The target is an HxlR-family transcriptional regulator from *Streptomyces*, a bacterial protein of a kind that controls genes by binding DNA. The site poses a mixed chemical problem. Greasy and aromatic side chains sit close to several acidic ones, with polar residues and a short loop alongside. A binder has to cover the nonpolar parts without leaving the charged and polar groups poorly matched. The binder here is a nanobody, a single antibody domain that reaches its target mainly through three loops, CDR1, CDR2 and CDR3. Every structure and every binding effect described below comes from computation; none has been measured.

Target sequence: MVHRRHDPDVCGVTAAIAVIEGKWKTTLLWLLESGPHRPAALRRQVPGLTEKVLTVALREMEADGLVHREVHDVLPPKTVYSLTGFGRDLAEALGPLSDWGYRRLEKMTEAEAEAS

Starting nanobody: QVQLQESGGGLVQAGGSLRLSCAKSGRTAHLHTTGWFRQAPGKEREFVAAIKWSGGSTNYADSVKGRFTILRDKGMNTAYLQMNSLEPEDTAVYYCAATRFYTSSENLFAFWGQGTQVTVSS

The two are predicted to dock like this:
């Protein structure tokens, strides 16, 4: 059964997953954990991330309250993204899940080596 | 929130050995990869070695294979770089770095130490 994003009966884990759906949002969340970034810096850190995809992902994360967008009034104008406190709380909450995920990846690597 | 502190740098003669340490503190429980990078004067920073924290698998730059060993002590939350058979070209500032990603790609390391100088005299 799939709960919709704003369903009042949704599991808290399901609600959290809804704000990180897609290929890039967890990656962006964690890169921003080290501090503010310009979009160009994020693109350099993530091969395959196009400007259009990055912009959409960051704007959705902003709408979900995870990141803050600041435009510096200089020439040329600079846009900088950083985590909100809410976004940082989410990044921390994902830590144990990430640990589990990487343990699974290690098991897959071991299984592939044994099968070869 | 995550602090990395390198130690163990210094001056050593060519052919000698040196062991660097990187103590991690703060919110470190979910950092999956810890590694070492170095930057020689006038050159770009380059990868040296990385270790996957949970499983212990390692990888190395070709220039240091067989001479350097990255080690971890999970209880002390510390990574080490054992550097043997040092050459003058190993002279650089050595940086500890960490990331939540399963990677050795510099661009995905989010947390960096301040660096420790290693100087290898001929």
């Amino acid at each position: 059964m799939v709960h919709r994003r704003h369903d009042p009966d949704v599991c808290g884990v399901t609600a959290a997953i809804a704000v990180i759906e897609g290929k890039w949002k967890t990656t962006l969340l964690w890169l921003l954990e080290s501090g503010p970034h310009r979009p160009a810096a994020l693109r350099r850190q993530v091969p395959g991330l196009t400007e259009k995809v990055l912009t959409v992902a960051l704007r959705e994360m902003e709408a979900d309250g995870l990141v803050h967008r600041e435009v510096h009034d200089v020439l040329p104008p600079k846009t900088v993204y950083s985590l909100t406190g809410f976004g940082r709380d989410l990044a921390e909450a994902l830590g144990p899940l990430s640990d589990w995920g990487y343990r699974r990846l290690e098991k897959m690597t071991e299984a592939e080596a044994e099968a070869s | 929130q995550v602090q990395l502190q390198e130690s163990g740098g210094g001056l050593v003669q060519a052919g000698g050995s040196l062991r660097l340490s990187c103590a991690k503190s703060g919110r470190t429980a979910h950092l999956h990869t810890t590694g070492w990078f170095r930057q020689a004067p006038g050159k770009e920073r380059e990868f040296v070695a990385a270790i996957k924290w949970s499983g212990g698998s390692t990888n190395y730059a070709d220039s240091v294979k067989g001479r350097f060993t990255i080690l971890r002590d999970k209880g002390m939350n510390t990574a080490y770089l054992q550097m043997n058979s040092l050459e003058p070209e190993d002279t650089a500032v050595y940086y500890c770095a960490a990331t939540r990603f399963y990677t050795s790609s510099e661009n995905l390391f989010a947390f960096w130490g301040q660096g420790t100088q290693v100087t290898v005299s001929s």

Residues are numbered sequentially along each chain as shown, not by an antibody scheme. On the target, T27, W30 and L31 form the greasy patch, E33, E92, D99 and E106 supply negative charge, and Q45, V46 and P47 lie at the edge. In the starting model, the nanobody's CDR3 does most of the work. Its R100 pairs with target E33, F101 covers T27 and L31, Y102 meets the target's own Y102, N107 bonds with Q45, and F111 rests on E33 and S34. From CDR1, R27 pairs with E92, while H30 and H32 reach G95, D99 and Y102. The starting design is the first current lead.

## Trial 1: F101A and Y102W

Two neighbouring CDR3 residues change together, F101A and Y102W. Predicted binding is weaker, so the starting design remains the current lead. Before the change, F101 lies against target T27 and L31, and the nanobody's Y102 touches target Y102 while its backbone hydrogen-bonds to that same residue. Afterwards, the model gives neither A101 nor W102 a dependable placement. Alanine is much smaller than phenylalanine and probably covers less of the greasy patch, but the pair can't be separated here.

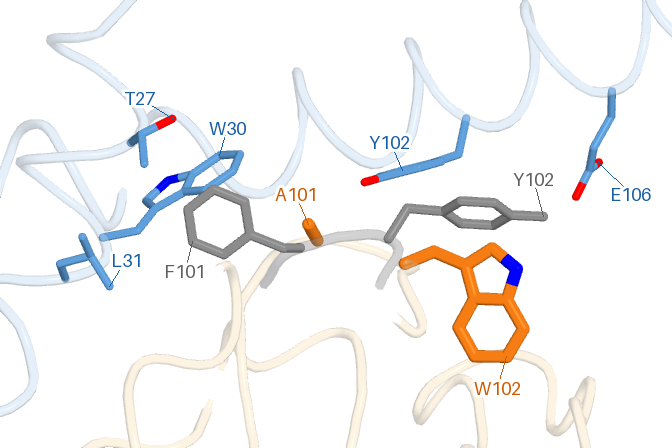
F101A and Y102W in close-up near target residues T27, W30, L31, Y102 and E106, with the old side chains in gray, the new ones in orange and the target in blue. These views use one predicted model apiece and draw its polar contacts as dashes; the text counts only contacts that most of the models share.

## Trial 2: Y102H and F111W

Y102H returns to the position just tested, and F111W enlarges an aromatic residue near the end of CDR3. The modelled interface is essentially unchanged in strength, and the current lead stays. H102 keeps both the backbone hydrogen bond and the contact with target Y102. W111 still rests on target E33 and S34, as F111 does. Elsewhere, the nanobody's R27 loses its contact with E92. Both replacements are aromatic, which may be why the contacts survive, although opposing effects could also cancel.

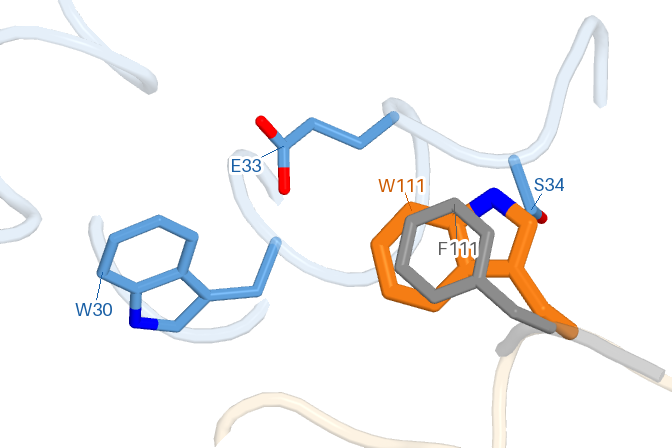
F111W in close-up beside target residues W30, E33 and S34.

## Trial 3: S54R and F101P

S54R places a long, positive side chain in CDR2, while F101P puts proline at the centre of CDR3. Together they are predicted to weaken binding, and the current lead is kept. S54 makes only a marginal contact with target E106, whereas F101 covers T27 and L31. Neither new residue is placed reliably. An arginine near a glutamate looks sensible on charge, yet no dependable pairing appears. Proline is smaller than phenylalanine and lacks its aromatic ring, a plausible part of the loss.

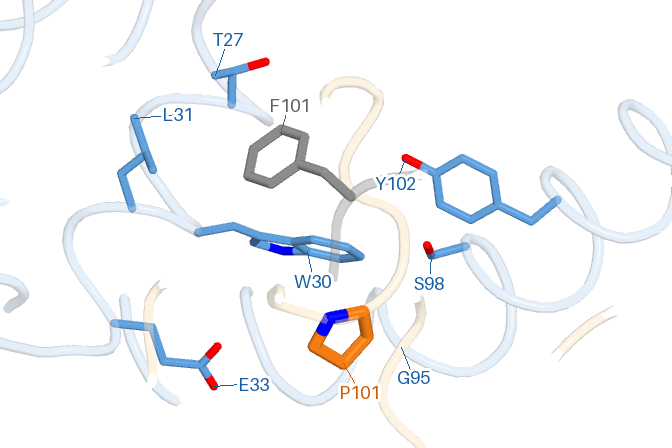
F101P laid onto the earlier design's pose, with target residues T27, W30, L31, E33, G95, S98 and Y102.

## Trial 4: G55S and Y102R

This trial combines G55S in CDR2 with Y102R in CDR3. The modelled interface improves, and both mutations are carried into the new current lead. R102 retains the contact and backbone hydrogen bond to target Y102 that the tyrosine made, and adds a salt bridge with target E106. S55 has no lasting contact, while G55 had only a slight one with E106. The opposite charges of arginine and glutamate offer a likely reason for the gain, but G55S has not been tested separately.

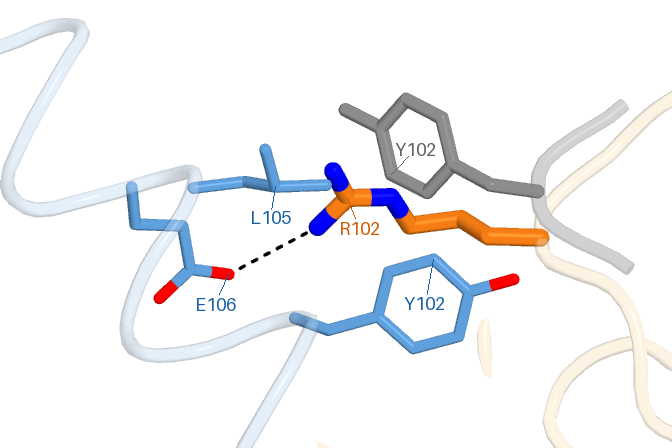
Y102R in close-up with target residues Y102, L105 and E106.

## Trial 5: F101S and N107D

Both mutations fall in CDR3: F101S replaces an aromatic residue with a small polar one, and N107D adds a negative charge. Predicted binding is far weaker, leaving the current lead in place. In that lead, F101 covers target T27 and W30, and N107 touches Q45 and hydrogen-bonds to it through its backbone. The model cannot settle either replacement. Small, polar serine is probably a poor match for the greasy patch; how much N107D contributes is unknown.

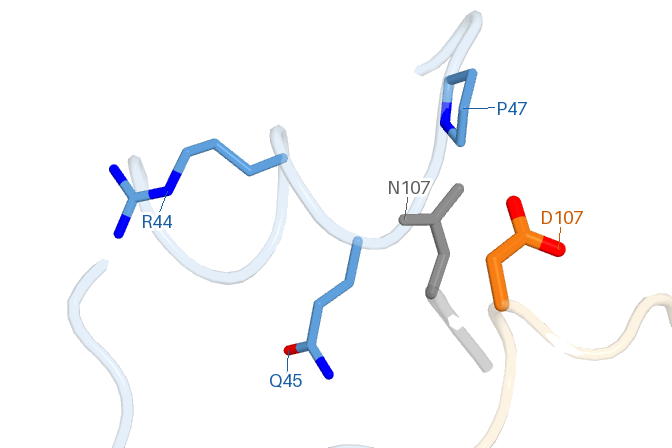
N107D laid onto the earlier design's pose, with target residues R44, Q45 and P47.

## Trial 6: F111Y

A single mutation, F111Y, adds one hydroxyl group to an aromatic ring in CDR3. It is predicted to weaken binding by a large margin, and the current lead is unchanged. F111 rests on target E33 and S34, but Y111 has no trustworthy position. Size alone is an unlikely explanation, since the larger tryptophan kept these contacts in Trial 2. The added polarity may be at fault, though the contacts do not show how.

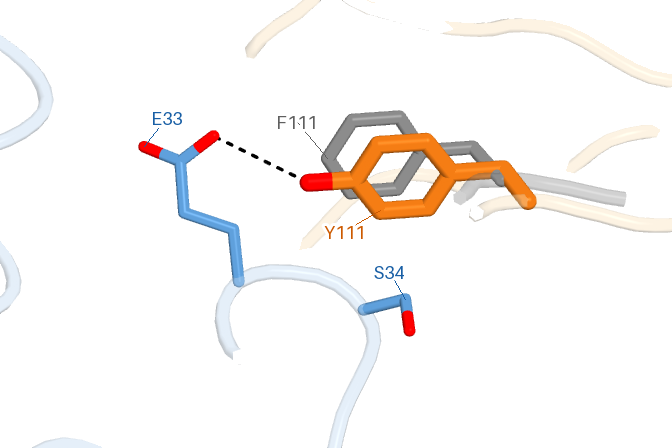
F111Y in close-up with target residues E33 and S34.

## Trial 7: A110K

A110K exchanges a tiny CDR3 side chain for a long, charged one. The modelled interface deteriorates severely, so the mutation is dropped. In the current lead, the backbone of A110 hydrogen-bonds to target S34. With K110, no clear arrangement emerges, and that bond can no longer be relied on. Because this mutation stands alone, the predicted loss belongs to it. Lysine's bulk or charge probably does not suit this close-fitting spot.

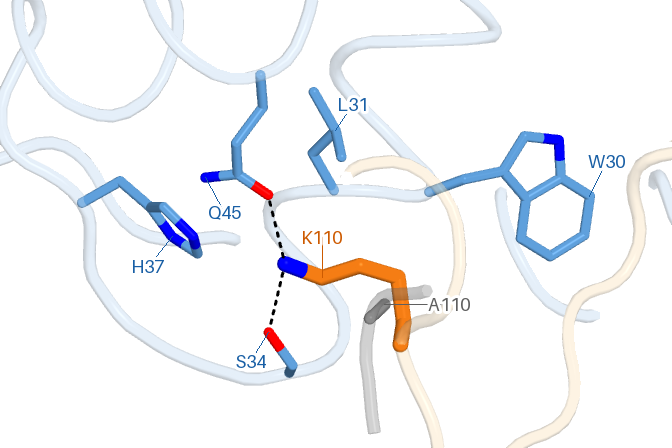
A110K in close-up with target residues W30, L31, S34, H37 and Q45.

## Trial 8: R100Y and F101Y

Here two adjacent CDR3 residues both become tyrosine, R100Y and F101Y. Predicted binding is much weaker, and the current lead carries on. R100 contacts target W30 and E33 and forms a salt bridge with E33; F101 lies on T27 and W30. Neither tyrosine is confidently placed. Tyrosine has no positive charge with which to replace the salt bridge, a likely contributor, but the effect of F101Y remains mixed in.

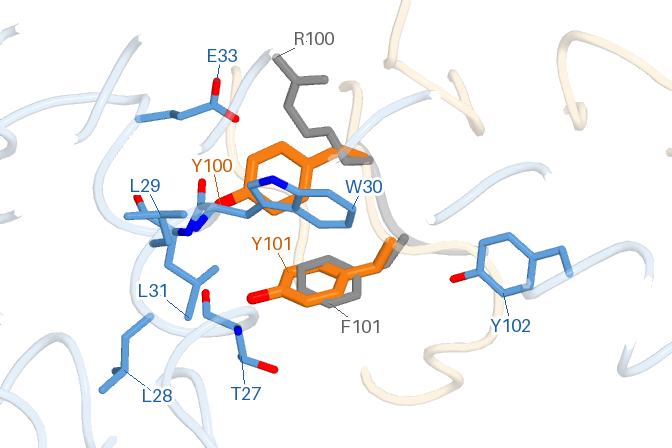
R100Y and F101Y laid onto the earlier design's pose, with target residues T27, L28, L29, W30, L31, E33 and Y102.

## Trial 9: F101I and S105N

F101I swaps an aromatic side chain for a branched, greasy one, and S105N enlarges a polar residue farther along CDR3. The pair is predicted to strengthen binding, and both become part of the new current lead. I101 stays against target W30 but gives up the contact with T27. S105 had no stable partner, whereas N105 just reaches P47. Isoleucine keeps the position nonpolar, which probably suits tryptophan, but the contact list alone does not explain an improvement, nor does it divide credit between the two.

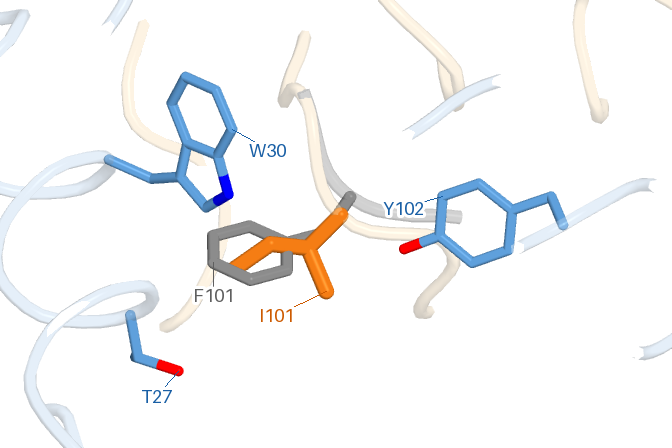
F101I in close-up with target residues T27, W30 and Y102.

## Trial 10: R100T

R100T removes the charged CDR3 side chain and leaves a short polar one. On its own, it makes predicted binding far weaker, and R100 is retained in the current lead. The arginine lies against target W30 and pairs with E33, while T100 has no settled pose. The simplest inference is that threonine, being short and neutral, cannot replace the attraction to the glutamate. This fits the loss in Trial 8, where the charge at position 100 also disappeared.

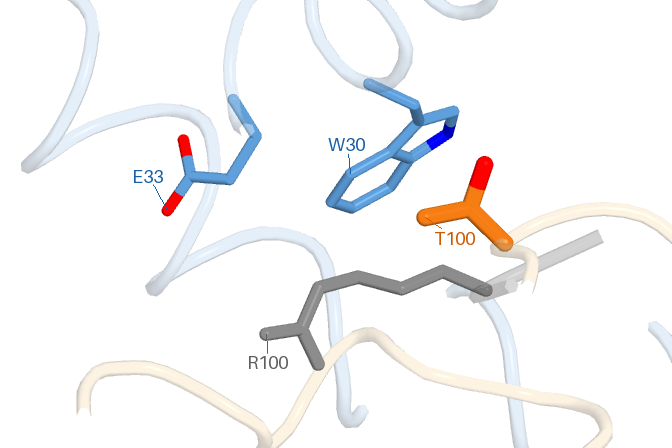
R100T in close-up with target residues W30 and E33.

## Trial 11: I101R and R102N

I101R brings a positive charge to position 101 just as R102N removes one next door. The modelled interface becomes far worse, and neither mutation is kept. I101 had been resting on target W30; R102 had been touching target Y102, bonding to it through the backbone and pairing with E106. The model finds no reliable position for R101 or N102. Charge on the greasy patch and loss of charge near E106 are both plausible problems, but this trial cannot weigh them.

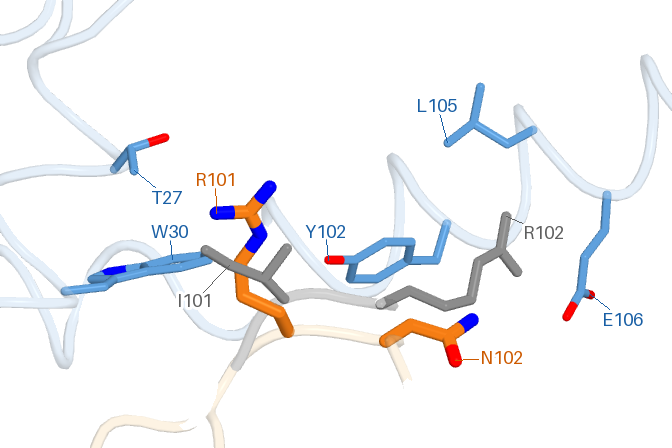
I101R and R102N in close-up with target residues T27, W30, Y102, L105 and E106.

## Trial 12: R102N

Now R102N is tried alone. Predicted binding is weaker, though by less than in Trial 11, and the current lead keeps R102. N102 still touches target Y102 and keeps the backbone hydrogen bond, but the salt bridge with target E106 is gone. Neutral asparagine cannot make that charge pairing, a direct and likely reason for the loss. The comparison also suggests that I101R added further harm in the previous trial.

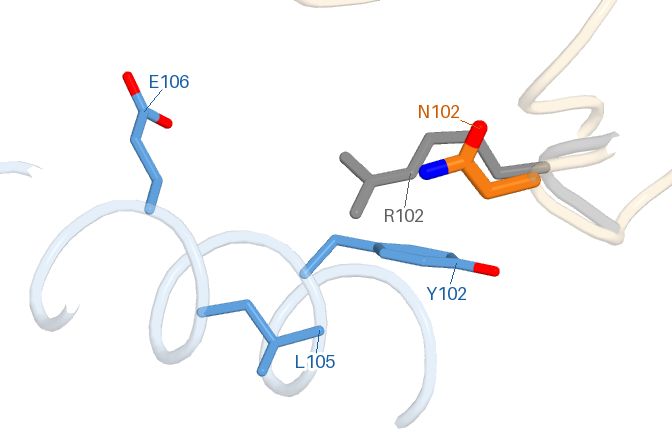
R102N in close-up with target residues Y102, L105 and E106.

## Trial 13: N107G

N107G strips the side chain from a CDR3 residue. Its predicted effect is stronger binding, and G107 enters the new current lead. The backbone hydrogen bond to target Q45 remains, while the side-chain contact with Q45 disappears. Elsewhere, I101 regains contact with T27. The asparagine side chain therefore seems unnecessary, and glycine's small size may let the loop settle better. As a single mutation, N107G can be credited with the predicted gain.

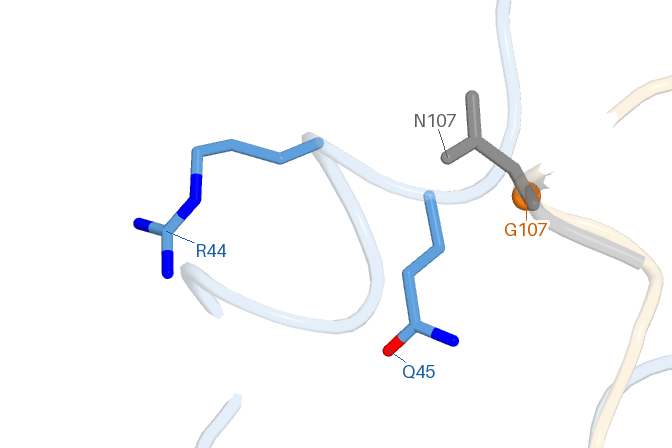
N107G in close-up with target residues R44 and Q45.

## Trial 14: H30Y and G107Q

H30Y changes CDR1, and G107Q puts a sizeable polar side chain back into CDR3. Together they make predicted binding much weaker, and the current lead stands. Y30 still touches target G95, P96 and D99, but the hydrogen bond H30 made to D99 is missing. Q107 keeps its backbone bond to Q45 and adds side-chain contact. Meanwhile H32 loses a hydrogen bond to D99, and I101 loses T27. More contact at Q45 clearly does not make up for the rest, and the individual contributions are unresolved.

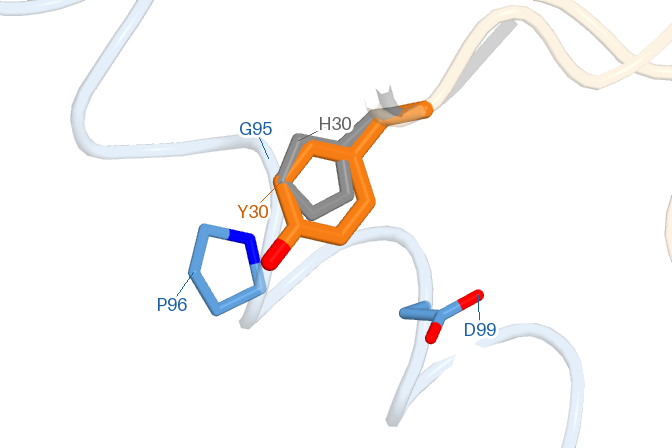
H30Y in close-up with target residues G95, P96 and D99.

## Trial 15: R102K and F111L

R102K preserves positive charge, while F111L replaces an aromatic side chain with a greasy, nonaromatic one. Predicted binding falls sharply, and both original residues stay. In this lead, R102 touches target Y102 and bonds to it through the backbone, with no steady salt bridge to E106 now modelled. F111 rests on E33 and S34. Neither K102 nor L111 is placed with confidence. Losing the aromatic ring at 111 may matter, but R102K could equally be responsible.

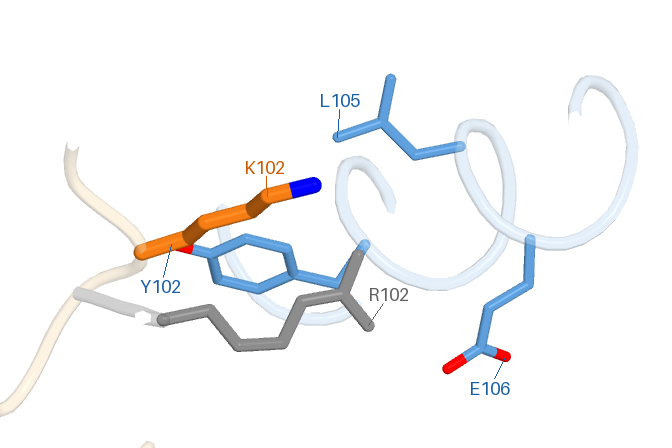
R102K laid onto the earlier design's pose, with target residues Y102, L105 and E106.

## Trial 16: H32Q and A110W

H32Q alters CDR1, and A110W puts a very large side chain in the tight part of CDR3. The modelled interface is far weaker, so the current lead is left as it was. H32 hydrogen-bonds to target S98 and D99 and touches D99 and Y102; Q32 keeps only the bond to D99 and the contact with Y102. W110 gains T27, W30 and L31 but loses the backbone bond to S34. I101 also loses T27, and G107 loses its bond to Q45. Tryptophan's bulk probably disturbs its neighbours, although H32Q may add to the damage.

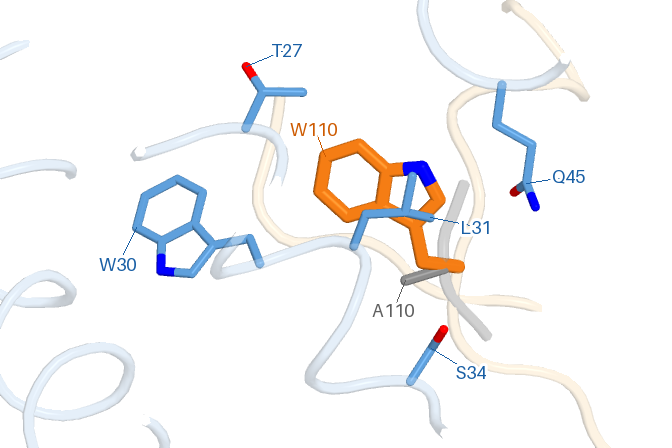
A110W in close-up with target residues T27, W30, L31, S34 and Q45.

## Trial 17: H30S and G107H

H30S shortens the CDR1 side chain, and G107H fills the glycine position with a ring. This combination is predicted to weaken binding greatly, and the current lead survives intact. H30 normally contacts target G95, P96 and D99 and hydrogen-bonds to D99, while the backbone of G107 bonds to Q45. Neither S30 nor H107 has a clear pose. Serine is probably too small to cover the same surface, but the share due to G107H is unknown.

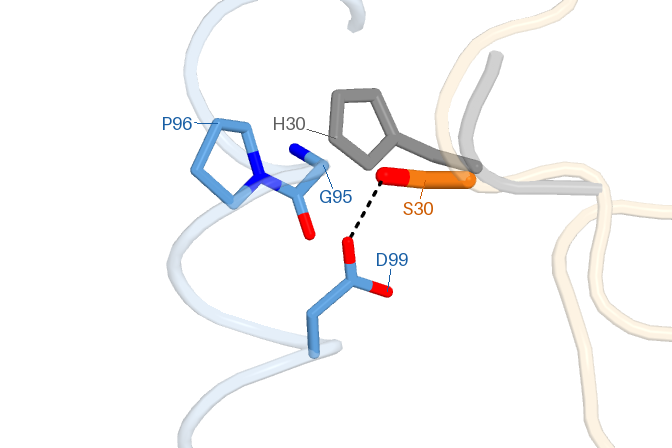
H30S in close-up with target residues G95, P96 and D99.

## Trial 18: R27N and G107S

R27N removes a positive charge from CDR1, and G107S adds a small polar side chain in CDR3. Predicted binding is weaker, and the current lead keeps R27 and G107. In this lead, R27 lies near target R88, an unfavourable like-charge pairing; N27 relieves it but makes only faint contact with E33 and E92. S107 keeps the backbone bond to Q45 and adds a side-chain bond to that residue's backbone, yet I101 loses T27. The extra bond does not bring a predicted gain, and the contacts do not identify which mutation costs more.

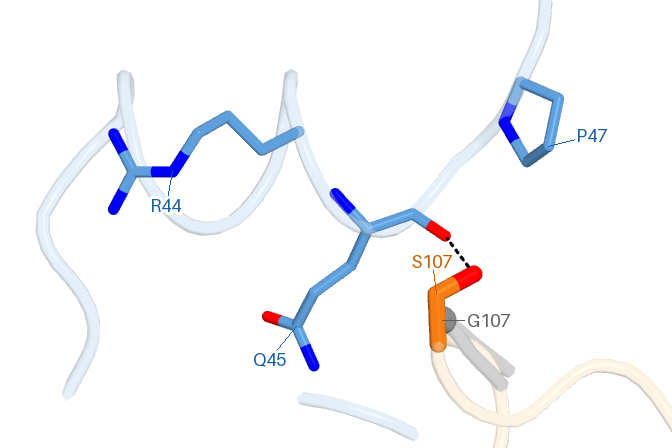
G107S in close-up with target residues R44, Q45 and P47.

## Trial 19: S54I and N105V

S54I makes a CDR2 position greasy, and N105V does the same in CDR3. Predicted binding is stronger, and both mutations join the current lead. V105 keeps the contact with target P47 that N105 had. I54, like S54, has no stable target contact, and H32 loses its hydrogen bond to S98. Nonpolar valine is a reasonable match for proline, but the contacts do not fully explain the gain, and S54I may share in it.

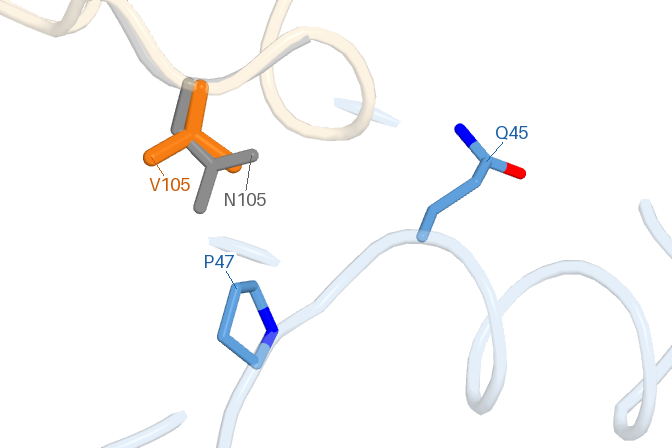
N105V in close-up with target residues Q45 and P47.

## The final design

The lead from Trial 19 is the overall best. Relative to the start it carries S54I, G55S, F101I, Y102R, S105V and N107G, and its predicted binding is far stronger.

Final nanobody: QVQLQESGGGLVQAGGSLRLSCAKSGRTAHLHTTGWFRQAPGKEREFVAAIKWISGSTNYADSVKGRFTILRDKGMNTAYLQMNSLEPEDTAVYYCAATRIRTSVEGLFAFWGQGTQVTVSS

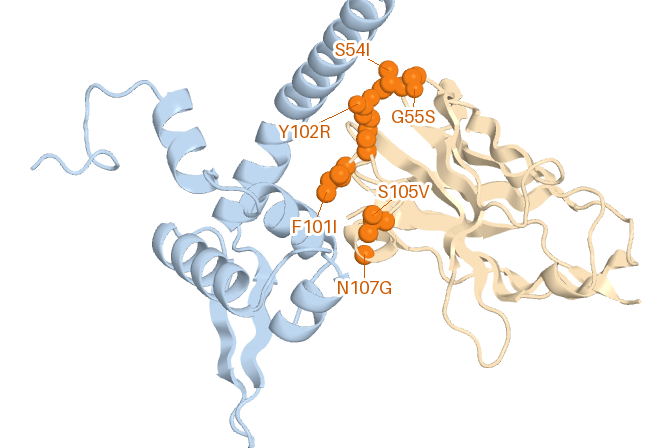
The whole final complex, with the target in pale blue, the nanobody in pale orange and the side chains that differ from the start as orange spheres.

## What this target wants from a binder

The predictions favor a CDR3 that carries most of the interface. At position 100, they favor a long, positive side chain: R100 reaches W30 and pairs with E33, and R100T alone is very costly. Position 101 calls for a greasy side chain over T27 and W30. Isoleucine appears in an improved pair, while small, polar or charged replacements appear only in weakened ones, always with a partner mutation.

At 102, arginine is the best supported choice. R102N alone weakens predicted binding, but the salt bridge to E106 is not present in every later model, and R102K is untested by itself. Position 105 seems to accept a small greasy residue near P47, with the credit shared with S54I.

Position 107 favors glycine, whose backbone can bond to Q45 without a side chain. The larger replacements all came with CDR1 mutations, so their own costs are uncertain. Position 110 favors alanine: lysine alone does serious predicted harm, and tryptophan fares badly alongside H32Q. Position 111 favors phenylalanine against E33 and S34. Tyrosine alone is strongly disfavored, whereas tryptophan in a pair left predicted binding about level.

In CDR1, the predictions favor keeping R27 near E92 and histidines at 30 and 32 near D99, though every change there was paired with another. Above all, they advise against giving up the positive charge facing E33, placing polar or charged groups on the greasy patch, or crowding position 110. Extra contacts alone are a poor guide: some mutations gained them while the predicted interface as a whole grew weaker.